# Shaping a minibinder against a PIN domain protein

The target is a PIN domain-containing protein from the Patescibacteria group, possibly just one domain of it. Its site is largely helical, with aromatic and aliphatic side chains set among charged ones.

Target sequence: MKTSVIDANIIIRFLLHDHPSLSSLAKSIFLKAEQGKIKLYFDEVVIAEVVWTLSSFYKIKKADLVDRMEKLLSQDWVVNSKKNIIHKALLLYASSNLDYIDCWVYIVSKSQGMTLKTFDKKLKKLSLTT

The binder has 73 residues, forming two helices joined by a loop.

Starting sequence: SRRKLTEEERYALRMEYRAKILDAFAELRVVFRRVNGAGDYSGANLEAVRAAFRRRKREGLALVAEHERRMAG

Co-folded model of the target and the binder:
């Protein structure tokens, strides 16, 4: 089974379906993956670009954006070896006022058992709370 | 008052600015992939990722504002 690397444009076109003909190619790619014909590699930084663009450019509400991303990432035909870190970062993003990249950085640093001296001061100042 | 953009014109403008915004994130892709690809998550490396994002976010927000001004025409 082949694995295709997916860029931000293809993900955005699929999620928004904002042009019938241009979004049809993105839909076709995702349909092949749903049928088990291919797997789709979602690069971590591409996810960060998609999240920022959907929230800041398209003004998609955070809850809707996270729901759509979580539904895609829950599929076993969407592949990334660090998918668990992405899921945790999206959950933190949904429950905070932090940028997604800051959430990702926090989750990664926590998974590595890093000291809090440099990183956590910024997160504490950004009002990361329960 | 001024002529409002058609839906086709609005779509074309959105595609133009989406492309500009994604291009502005090229530096973040380089820094992020270097850190994440090596798995070297030191505090300095993670701060480099955040710093690259902040620079690209500023440019991205300027592009969003420019798009909004042109949409208003």
């Amino acid at each position: 089974m082949k694995t295709s690397v997916i860029d931000a444009n293809i993900i955005i076109r699929f999620l928004l379906h904002d042009h019938p003909s241009l979004s049809s190619l993105a839909k076709s790619i995702f349909l092949k993956a749903e049928q088990g014909k291919i797997k789709l590699y979602f690069d971590e930084v591409v996810i960060a670009e998609v999240v920022w663009t959907l929230s800041s450019f398209y003004k998609i509400k955070k809850a809707d954006l996270v729901d759509r991303m979580e539904k895609l990432l829950s599929q076993d035909w969407v592949v990334n070896s660090k998918k668990n870190i992405i899921h945790k970062a999206l959950l933190l993003y949904a429950s905070s006022n932090l940028d997604y990249i800051d959430c990702w950085v926090y989750i990664v640093s926590k998974s590595q058992g890093m000291t809090l001296k440099t990183f956590d001061k910024k997160l504490k100042k950004l009002s990361l709370t329960t | 008052s001024r002529r409002k953009l058609t839906e086709e014109e609005r779509y074309a403008l959105r595609m133009e600015y989406r492309a500009k915004i994604l291009d502005a994130f090229a530096e973040l892709r380089v820094v992020f992939r270097r850190v994440n690809g090596a798995g070297d998550y030191s505090g300095a490396n993670l701060e480099a990722v955040r710093a690259a994002f902040r620079r690209r976010k500023r440019e991205g927000l300027a592009l969003v504002a420019e798009h909004e001004r042109r949409m208003a025409g």

Every structure and binding outcome here comes from computation, not measurement. Each mutant makes two swaps in the parent sequence, the best binder so far. Swapped residues always belong to the binder, and their partners to the target.

## Leu61 to Glu, His67 to Tyr

On helix 2, Leu61 rests against target Trp52 and His67 against target Phe57. What do Glu and Tyr do in their places?

The pair is predicted to be tolerated, and the parent sequence stays. Glu61 only grazes Trp52, while Tyr67 keeps the Phe57 contact, suggesting that close packing at 61 is dispensable.

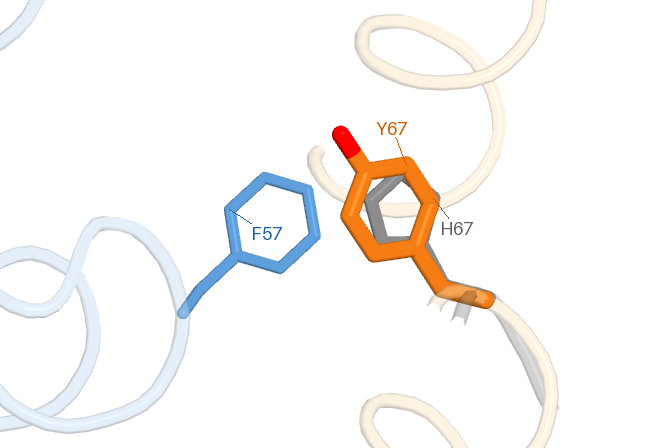
His67 to Tyr beside target Phe57, with the old side chain gray, the new one orange and target residues blue. Only one of the repeated predictions is pictured each time, with dashes for its possible hydrogen bonds; the discussion ignores those that don't recur across predictions.

## Phe25 to Met, Asn36 to Ser

On helix 1, Phe25 meets target Glu49 and Trp52, while Asn36 hydrogen-bonds to target Glu44 and Lys82 and touches Trp104. Can Met and Ser stand in?

Predicted affinity is far lower. Both keep their partners, except that Ser36 misses Trp104, so the contacts hardly explain so large a drop.

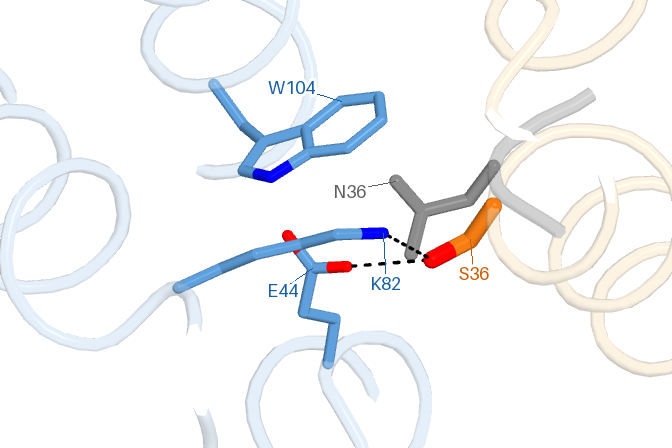
Asn36 to Ser near target Glu44, Lys82 and Trp104.

## Leu22 to His, Phe53 to Ile

Leu22 on helix 1 touches target Ala8 and Asn9, and Phe53 on helix 2 spans target Trp52, Asp99 and Ile101. How do His and Ile fare?

This mutant ranks far lower. His22 trades its packing for a hydrogen bond to target Glu49, and Ile53 reaches only Ile101. Lost nonpolar coverage probably outweighs the new bond.

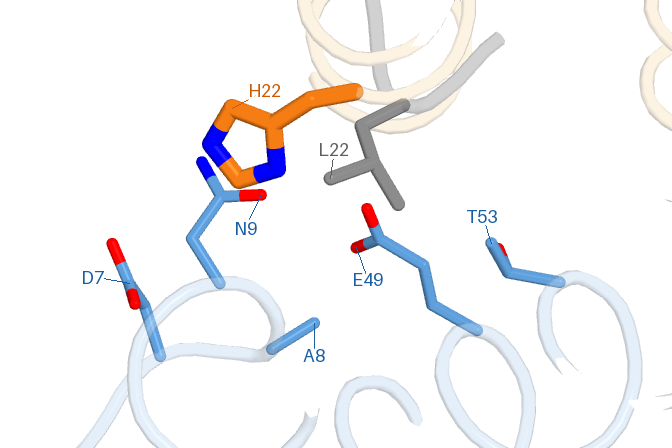
Leu22 to His near target Ala8, Asn9 and Glu49.

## Phe32 to Leu, His67 to Trp

Phe32 on helix 1 nestles among target Glu44, Val45, Ile101 and Trp104, and His67 borders target Phe57. What if the first shrinks and the second grows?

The swaps are expected to reduce affinity. Trp67 stays against Phe57, but Leu32 loses Ile101, hinting that this hollow needs a ring's reach.

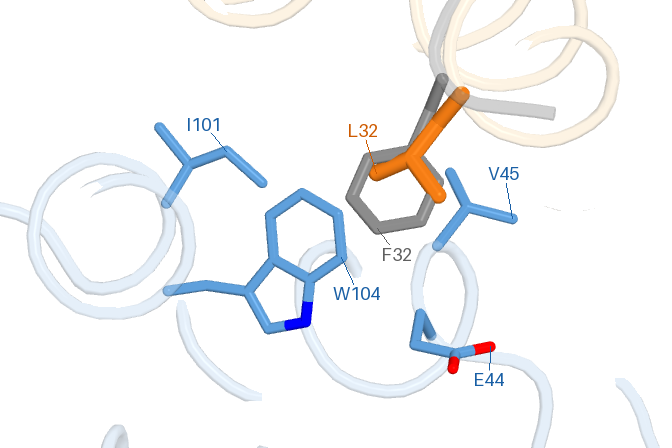
Phe32 to Leu among target Glu44, Val45, Ile101 and Trp104.

## Leu46 to Ala, Glu68 to Asp

At opposite ends of helix 2, Leu46 touches target Val105 and Ser109, and Glu68 forms a salt bridge with target Lys59. What does shortening both do?

It is predicted to be very damaging. Asp68 keeps the bridge, but Ala46 scarcely reaches the target, and binder Tyr41 shifts its hydrogen bond from target Lys82 to Trp104. An underfilled hydrophobic patch is a plausible cause.

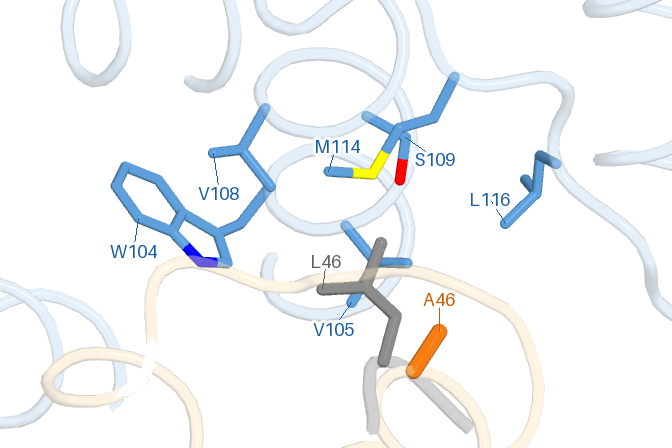
Leu46 to Ala near target Val105, Ser109 and Leu116.

## Arg33 to Val, His67 to Met

Arg33 on helix 1 pairs with target Asp43 and lies along Val45, while His67 meets target Phe57. Do nonpolar replacements suit them?

Predicted affinity falls sharply. Met67 retains Phe57, but Val33 finds no lasting partner, and some packing elsewhere disappears. Losing the salt bridge probably contributes.

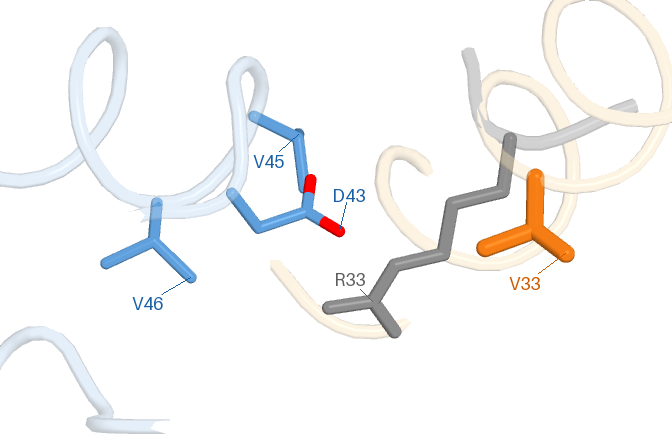
Arg33 to Val near target Asp43, Val45 and Val46.

## Tyr17 to Val, Val64 to Ser

Tyr17 on helix 1 and Val64 on helix 2 both touch target Phe57, and Val64 also meets target Trp52. What happens with smaller side chains?

The mutant ranks far lower and cannot be placed reliably on the target. Its contacts are unknown, though it may cover those rings too thinly.

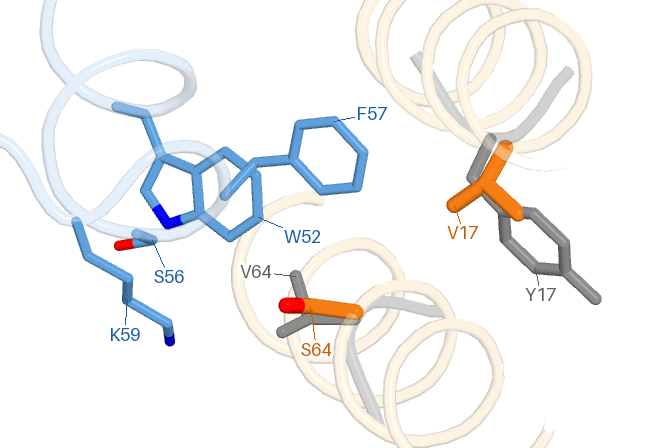
Tyr17 to Val and Val64 to Ser around target Trp52 and Phe57.

## Arg29 to His, Gly43 to Ala

Arg29 on helix 1 lies against target Val45 and forms a salt bridge with Glu49; Gly43 on helix 2 has no regular partner. How do His and Ala compare?

They are expected to reduce affinity greatly. His29 keeps Val45 but offers Glu49 a hydrogen bond instead, and Ala43 remains unengaged. These modest changes leave the size of the loss unexplained.

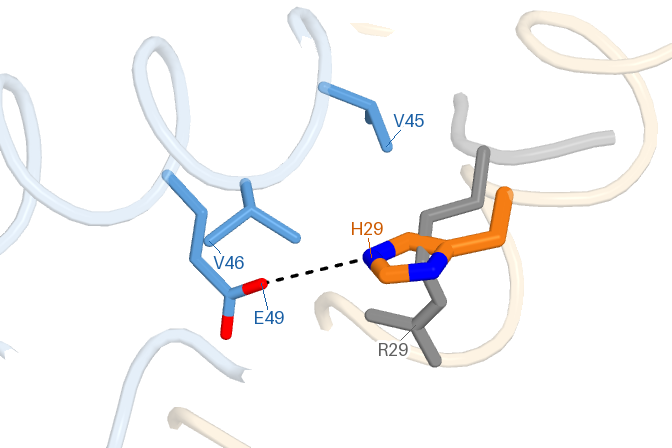
Arg29 to His near target Val45, Val46 and Glu49.

## Leu46 to Phe, Gly60 to Ile

Leu46 sits against target Val105 and Ser109, while Gly60, further along helix 2, just brushes target Trp52. What does added bulk do?

Predicted affinity is much lower, and no dependable binding arrangement emerges. Either larger side chain could be crowding the interface.

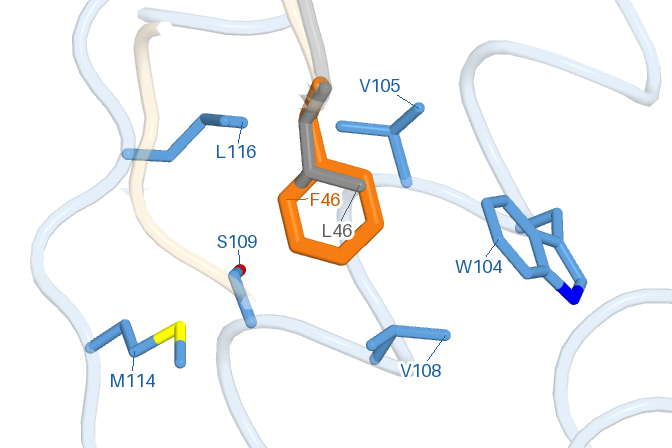
Leu46 to Phe near target Trp104, Val105 and Ser109.

## Phe32 to Ile, Leu46 to Phe

Phe32 contacts target Glu44, Val45, Ile101 and Trp104, and Leu46 contacts target Val105 and Ser109. Can the ring move from position 32 to 46?

The exchange is predicted to be severely damaging, and the binder's placement is again uncertain. Phe46 is common to this mutant and the previous one, which casts suspicion on it without isolating it.

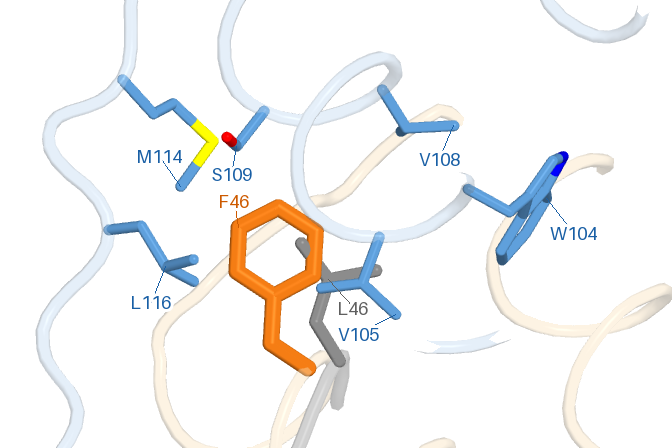
Leu46 to Phe beside target Val105, Val108 and Ser109.

## Leu22 to Phe, His67 to Tyr

Leu22 lies by target Ala8 and Asn9, and His67 by target Phe57. What comes of larger aromatic side chains at both?

The pair is predicted to be advantageous and enters the parent sequence. Phe22 touches Asn9, Tyr67 keeps Phe57, and binder Leu46 gains target Trp104. Since Tyr67 brought no gain alongside Glu61, the broad ring of Phe22 is the likelier contributor, though neither swap is tested alone.

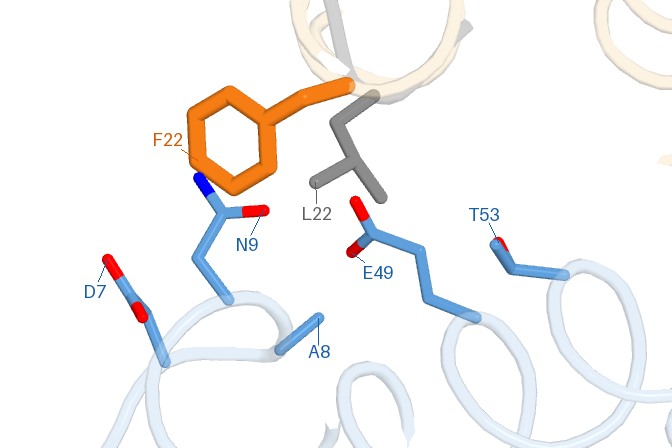
Leu22 to Phe near target Ala8, Asn9 and Thr53.

## Met15 to His, Gly60 to Trp

In the new parent sequence, Met15 on helix 1 touches target His19, and Gly60 skims target Trp52. Do rings suit these positions?

This mutant ranks far lower, with no trustworthy model of the complex. As with Ile60, there may be too little room beside Trp52, although His15 could also be responsible.

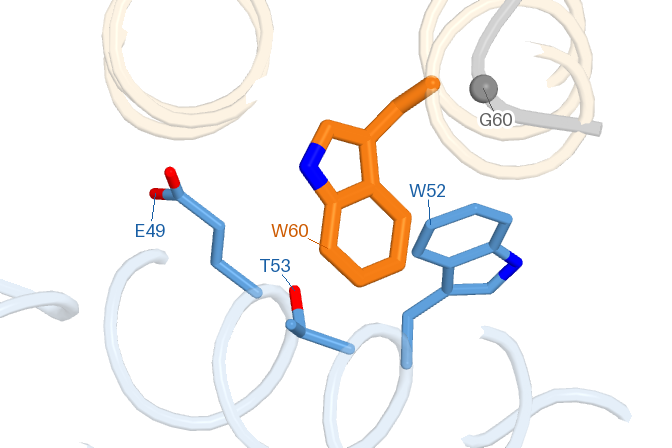
Gly60 to Trp, laid onto the parent's pose, near target Glu49, Trp52 and Thr53.

## Arg18 to Glu, Leu28 to Phe

On helix 1, Arg18 forms a salt bridge with target Asp18, hydrogen-bonds to Asn9 and Tyr58, and touches Ile12, Thr53 and Phe57, close to the target's positive Arg13. Leu28 meets target Val45. What follows from reversing the charge and adding a ring?

Predicted affinity is higher, and both swaps are carried forward. Glu18 gives up several contacts but keeps Tyr58 and pairs with Arg13, while Phe28 extends to target Ala48 and Ile101. Turning repulsion into attraction may help, as may fuller hydrophobic packing.

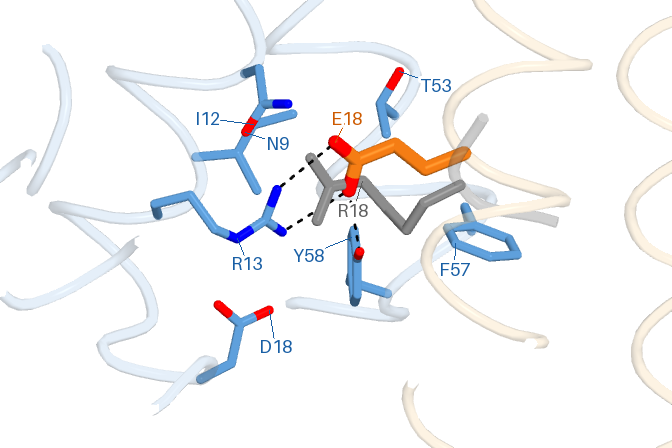
Arg18 to Glu near target Arg13, Asp18 and Tyr58.

## Tyr11 to Trp, Arg29 to Asn

Tyr11, early in helix 1, now only grazes target Asp18, while Arg29 touches target Val45 and bridges to Glu49. How do Trp and Asn perform?

They are predicted to be tolerated, leaving the parent sequence unchanged. Trp11 settles against target Asp18 and His19, and Asn29 keeps Val45 and hydrogen-bonds to Glu49. Either the salt bridge is dispensable or the added contacts compensate.

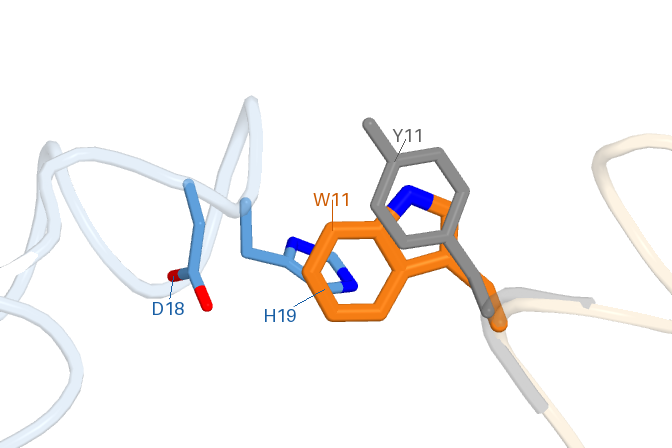
Tyr11 to Trp beside target Asp18 and His19.

## Ile21 to Ala, Phe25 to Tyr

Midway along helix 1, Ile21 touches target Trp52 and Phe57, and Phe25 also leans on Trp52. What if one is trimmed and the other gains a hydroxyl?

The mutant ranks lower. Ala21 loses Phe57, and Tyr25 leaves Trp52 for target Ala48 and Glu49, hydrogen-bonding to the latter's backbone. Binder Lys57 and Leu61 also lose Trp52, though Arg56 gains it. Disturbed packing around the target's rings is the likely cost.

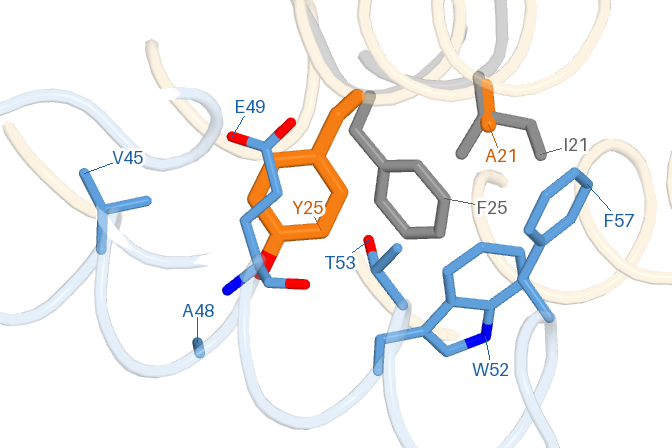
Ile21 to Ala and Phe25 to Tyr near target Glu49, Trp52 and Phe57.

## Phe32 to Leu, Asn36 to Phe

Phe32 sits among target Glu44, Val45, Ile101 and Trp104, while Asn36 hydrogen-bonds to target Glu44 and Lys82. Can Leu and Phe serve here?

The combination is predicted to be damaging. Leu32 keeps Ile101 this time but loses Glu44. Phe36 touches Glu44 and Lys82 without the hydrogen bonds, probably a poor trade beside charged groups.

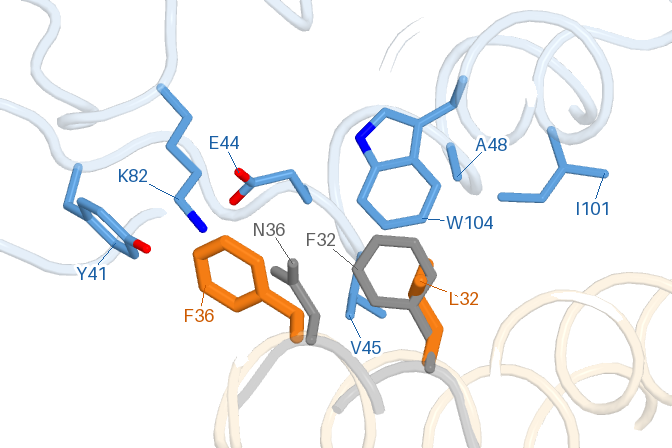
Phe32 to Leu and Asn36 to Phe near target Glu44, Lys82 and Trp104.

## Glu18 to Leu, Phe32 to Lys

Glu18 engages target Arg13 and Tyr58, and Phe32 reaches from target Glu44 and Val45 to Ile101 and Trp104. What if one loses a charge and the other gains one?

Predicted affinity is far lower. Leu18 touches target Phe57 and Tyr58 but cannot pair with Arg13. Lys32 bridges to target Asp43 and Glu44, abandoning Ile101 and Trp104. The new salt bridges apparently cannot repay these losses.

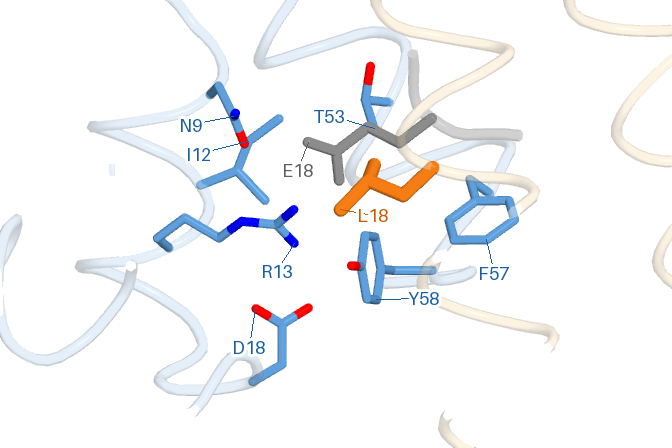
Glu18 to Leu near target Arg13, Phe57 and Tyr58.

## Arg14 to Ile, Tyr41 to Phe

Arg14 on helix 1 lies across target Phe57 and Tyr58. In the loop, Tyr41 touches target Val108 and Gln112 and hydrogen-bonds to Lys82. Do their polar groups matter?

The mutant ranks about level with the parent sequence, which is retained. Ile14 and Phe41 preserve the packing while the hydrogen bond goes, so nonpolar contact seems to be what these positions mainly supply.

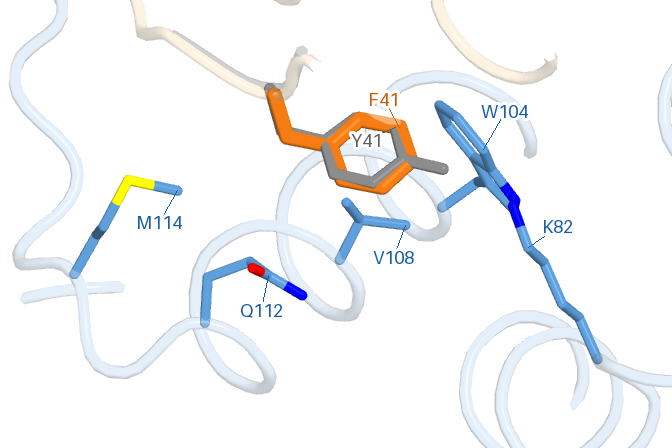
Tyr41 to Phe near target Lys82, Val108 and Gln112.

## What this target wants from a binder

The best design combines Arg18 to Glu, Leu22 to Phe, Leu28 to Phe and His67 to Tyr. It ranks far higher than the start, and its interface is modelled with confidence.

Final sequence: SRRKLTEEERYALRMEYEAKIFDAFAEFRVVFRRVNGAGDYSGANLEAVRAAFRRRKREGLALVAEYERRMAG

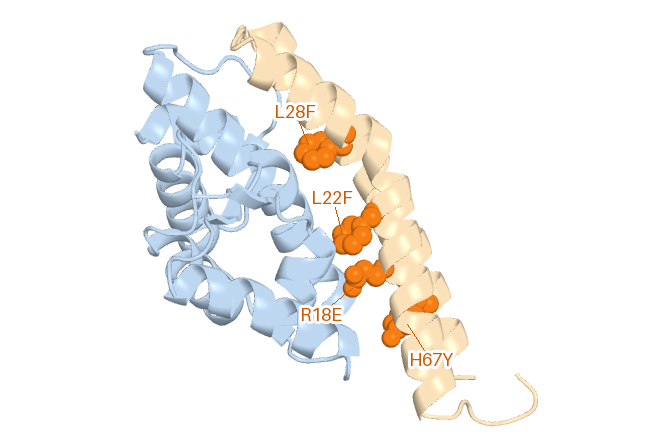
The final complex, with the target pale blue, the binder pale orange and the swapped side chains as orange spheres.

The predictions favor a hydrophobic binder face rich in rings. Phe22 ends up against target Ala8, Ile12 and Thr53, while Phe28 and Phe32 cover target Val45 and Ile101. Binder Tyr17, Ile21, Phe25, Phe53, Val64 and Tyr67 surround target Trp52 and Phe57, and a medium-sized Leu46 suits target Val105.

Around this core, they favor complementary polar groups: Glu18 for target Arg13, Arg33 for target Asp43, and Asn36 for target Glu44 and Lys82. Binder positions 11, 14, 41 and 61 appear more permissive.

Because the swaps come in pairs, lessons about single positions remain inferences. On that footing, the predictions argue against trimming the core side chains, placing a charge at 32, shrinking or enlarging Leu46, or adding bulk at Gly60.